Computed redesign of an antibody Fv against a ParE-like bacterial toxin domain

The target is a ParE-like toxin domain-containing protein from a bacterial type II toxin-antitoxin system, and the sequence used here may be only one domain of it. In such systems the toxin is normally held in check by a partner antitoxin. The target sequence is: MIWAPVVTPLFHRRKKKASRSLQEAIDAAVRMILADPLIGTPKVGVLKGVRVFKFTHQELEYLVAYRLEIQKRLIRLLAVGPHENFYRDLQRRTTAG

The site considered here combines several parts of the target: the N-terminal segment from Met1 to Pro5, helical residues between Asp27 and Ala35, the loop from Asp36 to Ile39, and a strand that includes Leu68 and Arg73. Lys15, Ile70 and Gln71 lie on helices nearby. The surface is mixed, with greasy side chains such as Trp3, Leu38 and Ile70 set among charged ones such as Lys15, Asp27, Arg31 and Arg73.

The binder is an antibody Fv, a heavy and a light variable domain, each numbered sequentially along its own chain. The starting design is: VH: EVQLVESGGGLVQPGGSLRLSCAASGFTLSDYFMSWVRQAPGKGLEWVSVILDDGNSQYADSVKGRFTISRHNSKNTLYLQMNSLRAEDTAVYYCARPGAPSNVWGQGTTVTVSS VL: DIVMTQSPSFLSASVGDRVTITCRASQGYKYMPVAWYQQKPGKAPKLLIYANSNLYSGVPSRFSGSGSGTEFTLTISSLQPEDFATYYCQQSSYSSPPTFGQGTKLEIK

This is the structural model for those sequences.
């Protein structure tokens, strides 16, 4: 399985704001996604085509949203952040373009 | 119970063709990425090909243009069509559902390419 | 292609020993996922560790993995008789076929 990660500006910004330890946990989560691109839960409706992977860091739940772009062999990393309001924020950005 | 069973291996002359089958049970094969991995006698593991859940495929450079991975969804079976076989294709061929948390391998089928 | 080189190629150890097997990539990437497999003679490989450090379901806790960049390790904290096998690392980087290391044969005294 050969997939290139593409880091979106939103994902980059959210990761850069995180502590060093959370950045390392996010990197580990990305490696899990690249090792098994189907690991994230597929979403429906306006988020169709988006998958979300959940991980725990220091007793808090975090989410990584990503898309498989199969023809380009890409995993597009869309967002990362705590579970609270994650989906509402992701839906707004997806529809706004 | 999740299971993969390979078949179709055998002895074939150089330049010949062979089609391997991998019957899947306990899961819907087309929901997953599926791969072929081979192991030459006394050697390590070599990835051969993958078919993605949408049907797109990728190949190792050593087999591009000669091998075709495919599946038949109603039979829940994965295939590897091997054409223009060479001596270096001699190996045990495994089918696998790669990744985690559910990594599944068959027991392998042996292909021998010899004159 | 990314070449994965394992060391040692052969290892003999006693039950109860701590064993470490190293895998070096010829080229490293920040997000390169590395897996470790165990293979016994005549059997298919079994996944032990995926995405560098995650223990696969049903694998004993004495197995662990670590590493990033170009160097990755598999550790068995207290070797058991059933751990006699050949071990392979595998990388899944974007720019290479998912290549395996050459293997490490572990013999139990």
């Amino acid at each position: 399985m050969i997939w290139a990660p593409v880091v979106t500006p939103l994902f980059h910004r959210r990761k850069k704001k995180a502590s060093r330890s959370l950045q390392e946990a996010i990197d580990a989560a990305v490696r899990m996604i690249l090792a098994d691109p189907l690991i994230g839960t597929p979403k429906v409706g306006v988020l169709k085509g988006v998958r979300v992977f959940k991980f725990t860091h220091q007793e808090l739940e975090y989410l990584v949203a990503y898309r498989l772009e199969i023809q380009k062999r890409l995993i597009r990393l869309l967002a990362v952040g705590p579970h609270e309001n994650f989906y509402r924020d992701l839906q707004r950005r997806t529809t706004a373009g | 119970e999740v299971q993969l069973v390979e078949s179709g291996g055998g002895l074939v002359q150089p330049g010949g063709s062979l089609r391997l089958s991998c019957a899947a049970s306990g899961f819907t094969l087309s929901d997953y990425f599926m791969s072929w991995v081979r192991q030459a006698p006394g050697k390590g593991l070599e990835w051969v090909s993958v078919i993605l859940d949408d049907g797109n495929s990728q190949y190792a450079d050593s087999v591009k243009g000669r091998f075709t991975i495919s599946r038949h969804n109603s039979k829940n079976t994965l295939y590897l069509q091997m054409n223009s076989l060479r001596a270096e294709d001699t190996a045990v061929y495994y089918c696998a559902r790669p990744g985690a948390p559910s990594n599944v391998w068959g027991q392998g089928t042996t292909v021998t390419v010899s004159s | 292609d990314i070449v994965m080189t394992q060391s040692p190629s052969f290892l003999s150890a006693s039950v109860g020993d701590r064993v470490t097997i190293t895998c070096r990539a010829s080229q490293g990437y920040k997000y390169m996922p590395v897996a470790w497999y165990q293979q016994k003679p005549g059997k298919a490989p079994k996944l032990l560790i995926y995405a560098n450090s995650n223990l696969y379901s049903g694998v004993p806790s004495r197995f662990s993995g670590s590493g990033s960049g170009t160097e990755f390790t598999l550790t068995i904290s207290s070797l058991q008789p059933e751990d006699f096998a050949t071990y392979y690392c595998q990388q899944s980087s974007y720019s290479s076929p998912p290549t395996f290391g050459q293997g490490t044969k572990l013999e139990i005294k």

No laboratory measurement stands behind this note: the structures are computed models, and each effect is called from how a structure prediction model scores the interface. The starting design has no confidently predicted binding pose, so its contacts cannot be described. Each trial below is compared with the best design so far.

Trial 1 combines two swaps, heavy Gln58Asp in CDR-H2 and light Met32Leu in CDR-L1. With no reliable pose to start from, neither old residue can be assigned a target contact. The pair ranks worse in the prediction, and the starting design is kept. The new model has no dependable pose either, so the contacts give no reason for the fall, and the two swaps cannot be separated.

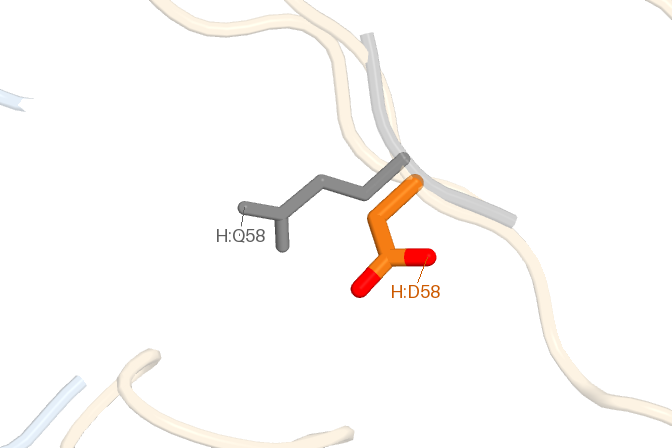
Heavy Gln58Asp in close-up, old side chain gray and new one orange, with the old binder laid onto the new pose and no target residue close enough to be drawn in blue. Throughout, dashed lines are the polar contacts of just the one model drawn; the text counts only contacts that most of the models share.

Trial 2 pairs heavy Asn56Ser in CDR-H2 with light Ser95Gly in CDR-L3, again with no trustworthy earlier contacts for either residue. The double swap is a far better predicted binder, and both changes are carried forward. A pose can now be read: heavy Ser56 lies loosely near target Ile70 and Arg73, and light Gly95 near target Ile2. Both new residues are small, which may let the loops settle closer, but the trial cannot say which swap matters.

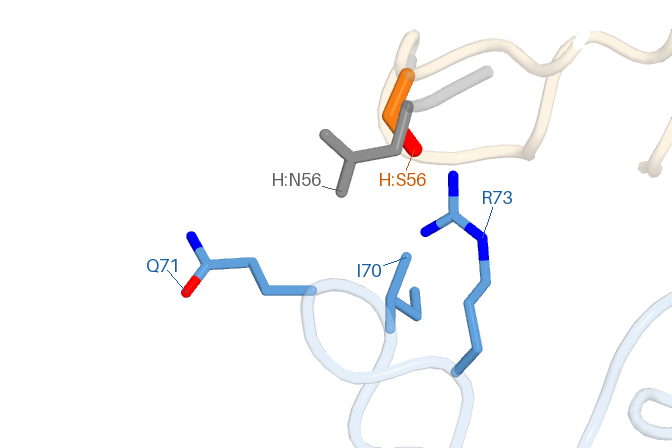
Heavy Asn56Ser in close-up, with target residues Ile70, Gln71 and Arg73.

Trial 3 makes the swap light Lys30Glu in CDR-L1. The lysine sits close to target Lys15, placing two positive charges near each other. Predicted affinity falls, so Lys30 stays. Glu30 forms no lasting contact with the target, although light Asn52 now rests against target Arg31 and light Tyr94 against target Ile2. An acid near a lysine would ordinarily be expected to help, so these contacts do not explain the result.

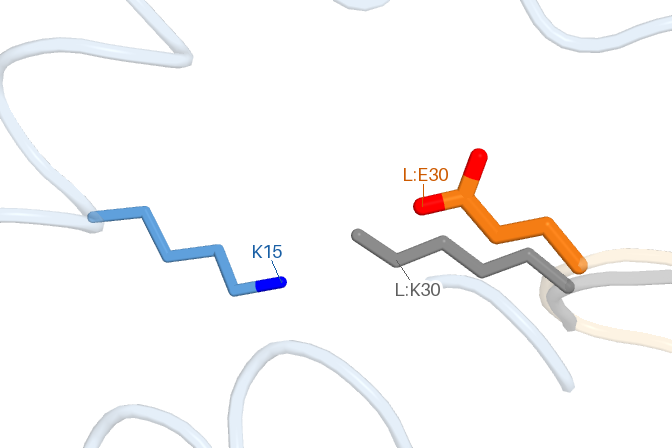
Light Lys30Glu in close-up, with target residue Lys15.

In trial 4 the swap is heavy Asp53Leu, in CDR-H2. The aspartate makes only slight contact with target Leu38 and Ile70. The new version comes out ahead in the prediction and becomes the best design so far. Leu53 nestles against both of those residues, neighboring heavy Leu52 gains contact with target Ile70 and Arg73, and heavy Ser56 hydrogen-bonds to Arg73. Heavy Pro101 loses its contact with target Ile39. A likely reason for the gain is that a greasy side chain suits Leu38 and Ile70 better than a charged one does.

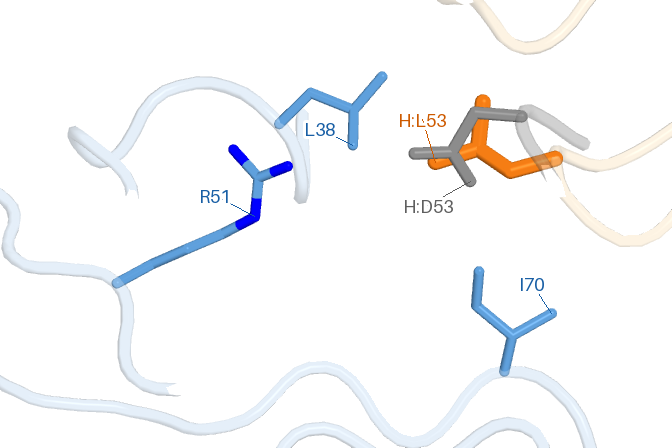
Heavy Asp53Leu in close-up, with target residues Leu38, Arg51 and Ile70.

Trial 5 moves to CDR-H3 with heavy Pro101Gly. The proline has only marginal contact with target Asp36 and Ile39. Predicted affinity is about level, and the proline is retained. Gly101 hydrogen-bonds through its backbone to Asp36, while heavy Ala100 now sits against the same residue. Glycine has no side chain to offer Ile39, which may offset what the backbone gains.

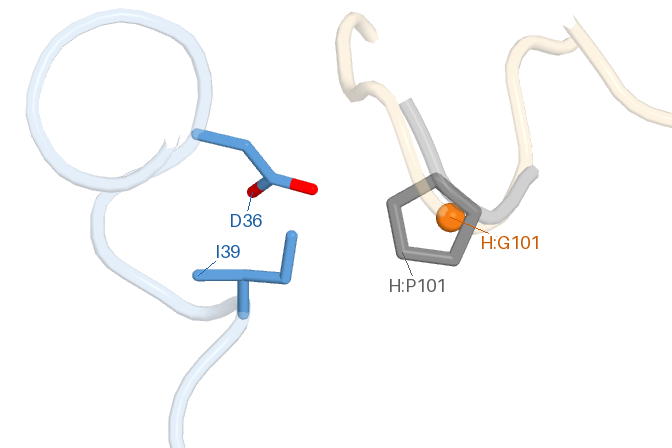
Heavy Pro101Gly in close-up, with target residues Asp36 and Ile39.

Trial 6 returns to light position 30 with Lys30Leu, removing the positive charge that lies near target Lys15. The design ranks about the same, and the lysine is kept. Leu30 forms a backbone hydrogen bond to target Arg31. Light Pro33 gains contact with Arg31 just as light Tyr31 loses it, so one plausible reading is that the rearrangement balances out.

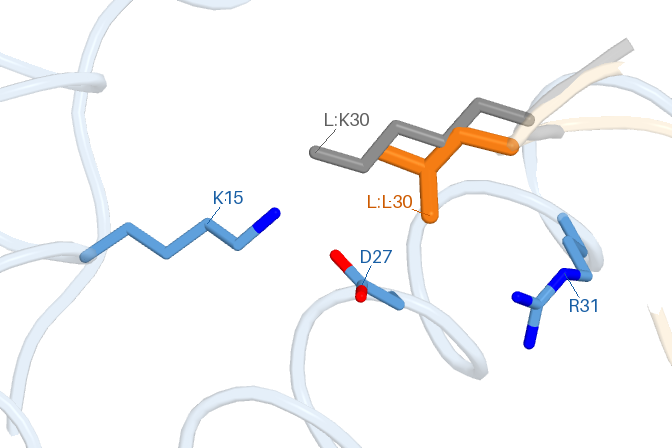
Light Lys30Leu in close-up, with target residues Lys15, Asp27 and Arg31.

Trial 7 again joins two swaps, heavy Asp54Glu in CDR-H2 and light Asn54Asp in CDR-L2. Heavy Asp54 rests against target Ile70, and light Asn54 against target Met32. The pair is a far poorer predicted binder and is not carried forward. The confident pose disappears, so no new contacts can be read. The first swap lengthens an acidic side chain and the second adds a negative charge; either could disturb the fit, and nothing here tells them apart.

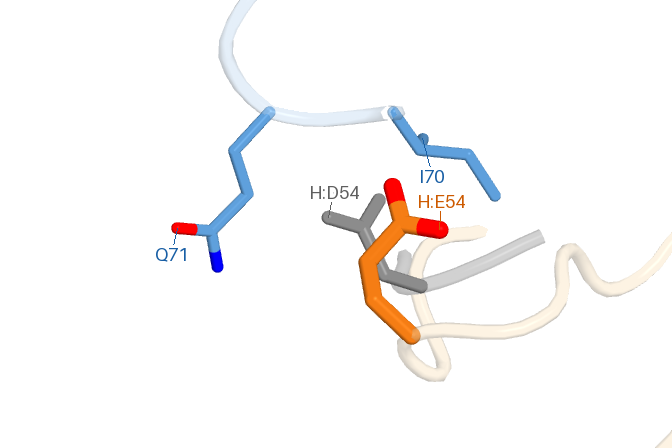
Heavy Asp54Glu in close-up, with target residues Ile70 and Gln71.

Trial 8 tests heavy Pro101Val, at the CDR-H3 position where proline only grazes target Asp36 and Ile39. This version is expected to be a stronger binder, and Val101 is carried forward. The valine lies firmly against Ile39, and heavy Ala100 settles against Asp36. Ala100 made that contact with glycine at 101 as well, without a predicted gain, so the likelier source of the improvement is valine's greasy side chain meeting Ile39.

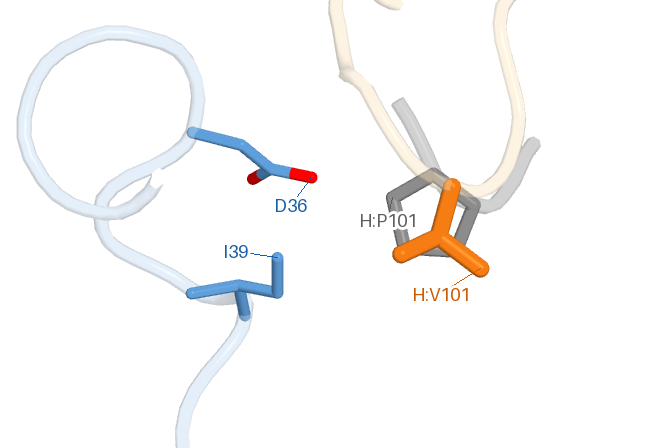
Heavy Pro101Val in close-up, with target residues Asp36 and Ile39.

Trial 9 makes the swap heavy Leu52Met in CDR-H2. The leucine contacts target Trp3, Ile70 and Arg73. The prediction barely distinguishes the two versions, and Leu52 remains. Met52 reaches the same three residues. Both side chains are nonpolar and similar in size, which probably accounts for the even result.

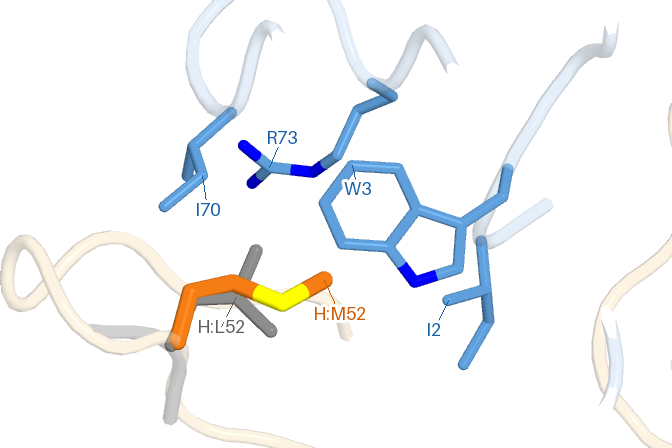
Heavy Leu52Met in close-up, with target residues Ile2, Trp3, Ile70 and Arg73.

For trial 10 the swap is heavy Ser35Trp in CDR-H1, replacing a small residue that has no lasting contact with the target. Predicted affinity holds roughly steady, so the serine stays. Trp35 gains only a faint contact with target Met1, while heavy Leu52 loses its contact with target Trp3. The added bulk seems to bring little that the interface can use.

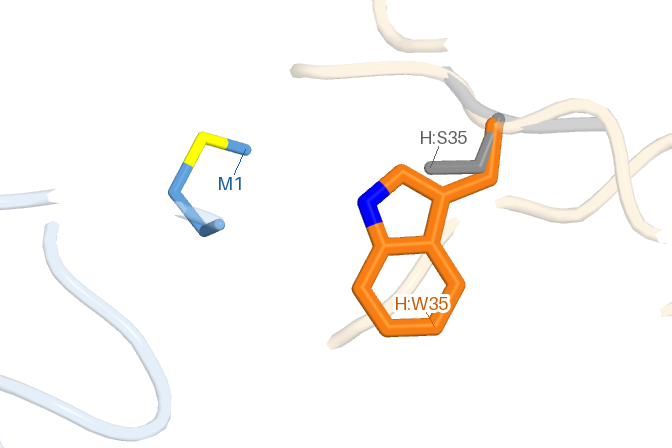
Heavy Ser35Trp in close-up, with target residue Met1.

Trial 11 places a different aromatic at the same position, heavy Ser35Phe. Once more the starting point is a serine without a steady partner on the target. The design ranks level with the best so far, which is left unchanged. Phe35 does rest against target Ile2, and light Ser93 and Ser96 each form a backbone-to-backbone hydrogen bond with target Met1. Heavy Leu53, however, gives up its contact with target Leu38, a loss that may cancel the gains.

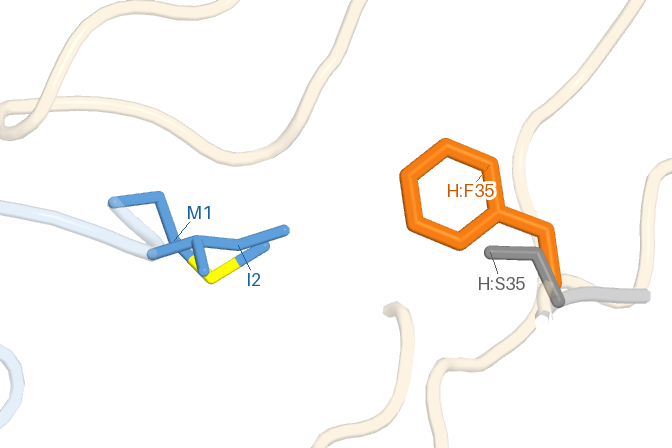
Heavy Ser35Phe in close-up, with target residues Met1 and Ile2.

Trial 12 makes the swap light Lys30Ile, again removing the positive charge beside target Lys15. There is no clear change in the prediction, and Lys30 is retained. Ile30 lies against target Asp27 and hydrogen-bonds through its backbone to target Arg31. A greasy side chain gains little from a charged neighbor such as Asp27, which may be why the extra contact does not count for more.

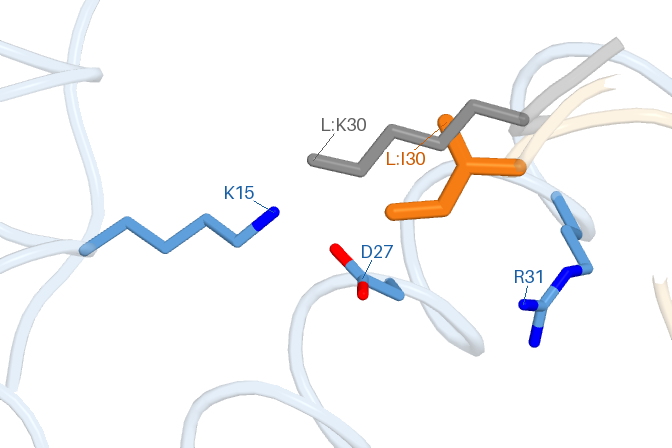
Light Lys30Ile in close-up, with target residues Lys15, Asp27 and Arg31.

Trial 13 takes the hydroxyl group off two tyrosines, through heavy Tyr32Phe in CDR-H1 and light Tyr94Phe in CDR-L3. Heavy Tyr32 has slight contact with target Leu38, whereas light Tyr94 lies against target Trp3, Ala4 and Pro5. Together the swaps leave predicted affinity about where it was, and both tyrosines stay. The phenylalanines keep the same contacts, though light Tyr31 loses its hold on Pro5. The aromatic rings probably supply most of what these two positions offer.

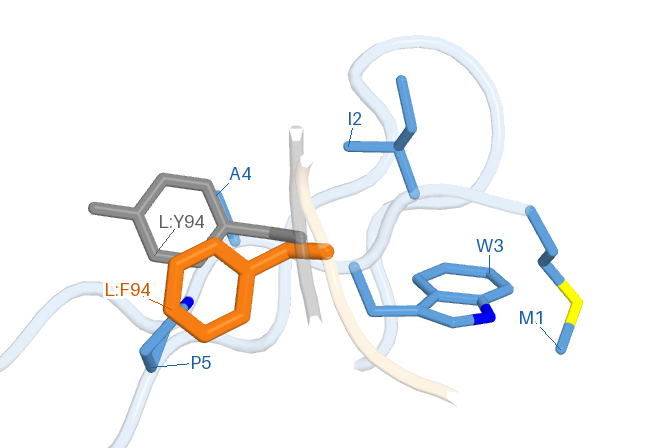
Light Tyr94Phe in close-up, with target residues Met1, Ile2, Trp3, Ala4 and Pro5.

Trial 14 tries light Lys30Gln, a polar but uncharged replacement for the lysine near target Lys15. It comes out neither ahead nor behind in the prediction, and the lysine is kept. Gln30 makes only light contact with target Lys15, Asp27 and Arg31. Losing the like charge next to Lys15 may be worth little when the new side chain finds no firm partner.

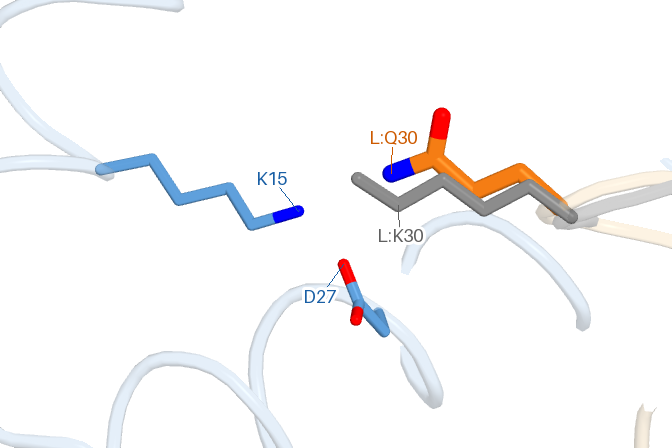
Light Lys30Gln in close-up, with target residues Lys15 and Asp27.

Trial 15 makes the swap heavy Gln58Gly in CDR-H2. In the current pose the glutamine rests against target Ile2 and Arg73. The predicted ranking is essentially unchanged, and Gln58 stays. Gly58 has no lasting contact with the target, and light Tyr94 loses its contact with target Trp3. The glutamine's contacts therefore appear to add little to the predicted binding.

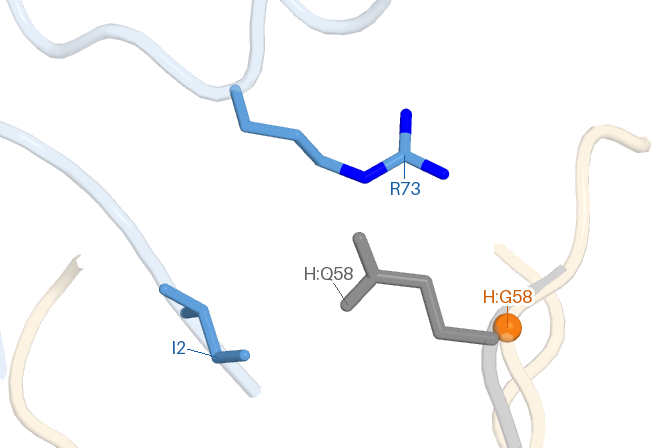
Heavy Gln58Gly in close-up, with target residues Ile2 and Arg73.

The best design overall is the one from trial 8. It carries heavy Asn56Ser, Asp53Leu and Pro101Val together with light Ser95Gly, ranks far better than the start, and has a confidently predicted interface. Its sequence is: VH: EVQLVESGGGLVQPGGSLRLSCAASGFTLSDYFMSWVRQAPGKGLEWVSVILLDGSSQYADSVKGRFTISRHNSKNTLYLQMNSLRAEDTAVYYCARPGAVSNVWGQGTTVTVSS VL: DIVMTQSPSFLSASVGDRVTITCRASQGYKYMPVAWYQQKPGKAPKLLIYANSNLYSGVPSRFSGSGSGTEFTLTISSLQPEDFATYYCQQSSYGSPPTFGQGTKLEIK

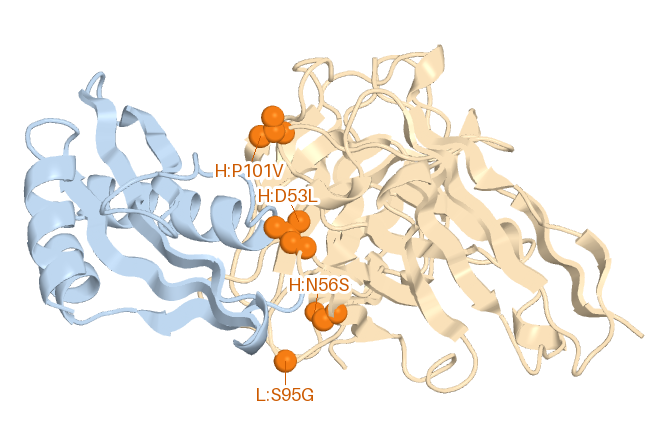
The whole final complex, target pale blue and binder pale orange, with the side chains that differ from the start shown as orange spheres.

Taken together, the predictions favor a binder that meets this target's greasy patches with greasy side chains of matching size. On the heavy chain, position 53 favors leucine over aspartate, against target Leu38 and Ile70. Position 101 favors valine, against Ile39, over proline or glycine. Position 52 needs a nonpolar side chain that reaches Trp3, Ile70 and Arg73, and leucine and methionine serve about equally. Heavy Phe33 adds an aromatic contact with Trp3, Pro37 and Leu38, though it was never varied.

On the light chain, Tyr31 is the broadest contact, spanning Pro5 and the helical residues from Asp27 to Leu34 and hydrogen-bonding to Lys15; it too was not varied. Position 94 calls for an aromatic ring against Trp3, Ala4 and Pro5, and the hydroxyl seems dispensable there, as it does at heavy 32, although those two were tested only together.

Some positions are tolerant. Light 30 accepts lysine, leucine, isoleucine or glutamine with little predicted difference, but glutamate is best avoided. Heavy 35 gains nothing from a large aromatic, and heavy 58 can lose its side chain at little predicted cost in the final design. Small residues at heavy 56 and light 95 came with a large predicted gain, but only as a pair. Changing heavy Asp54 and light Asn54 together is also best avoided, though which of the two does the harm remains open.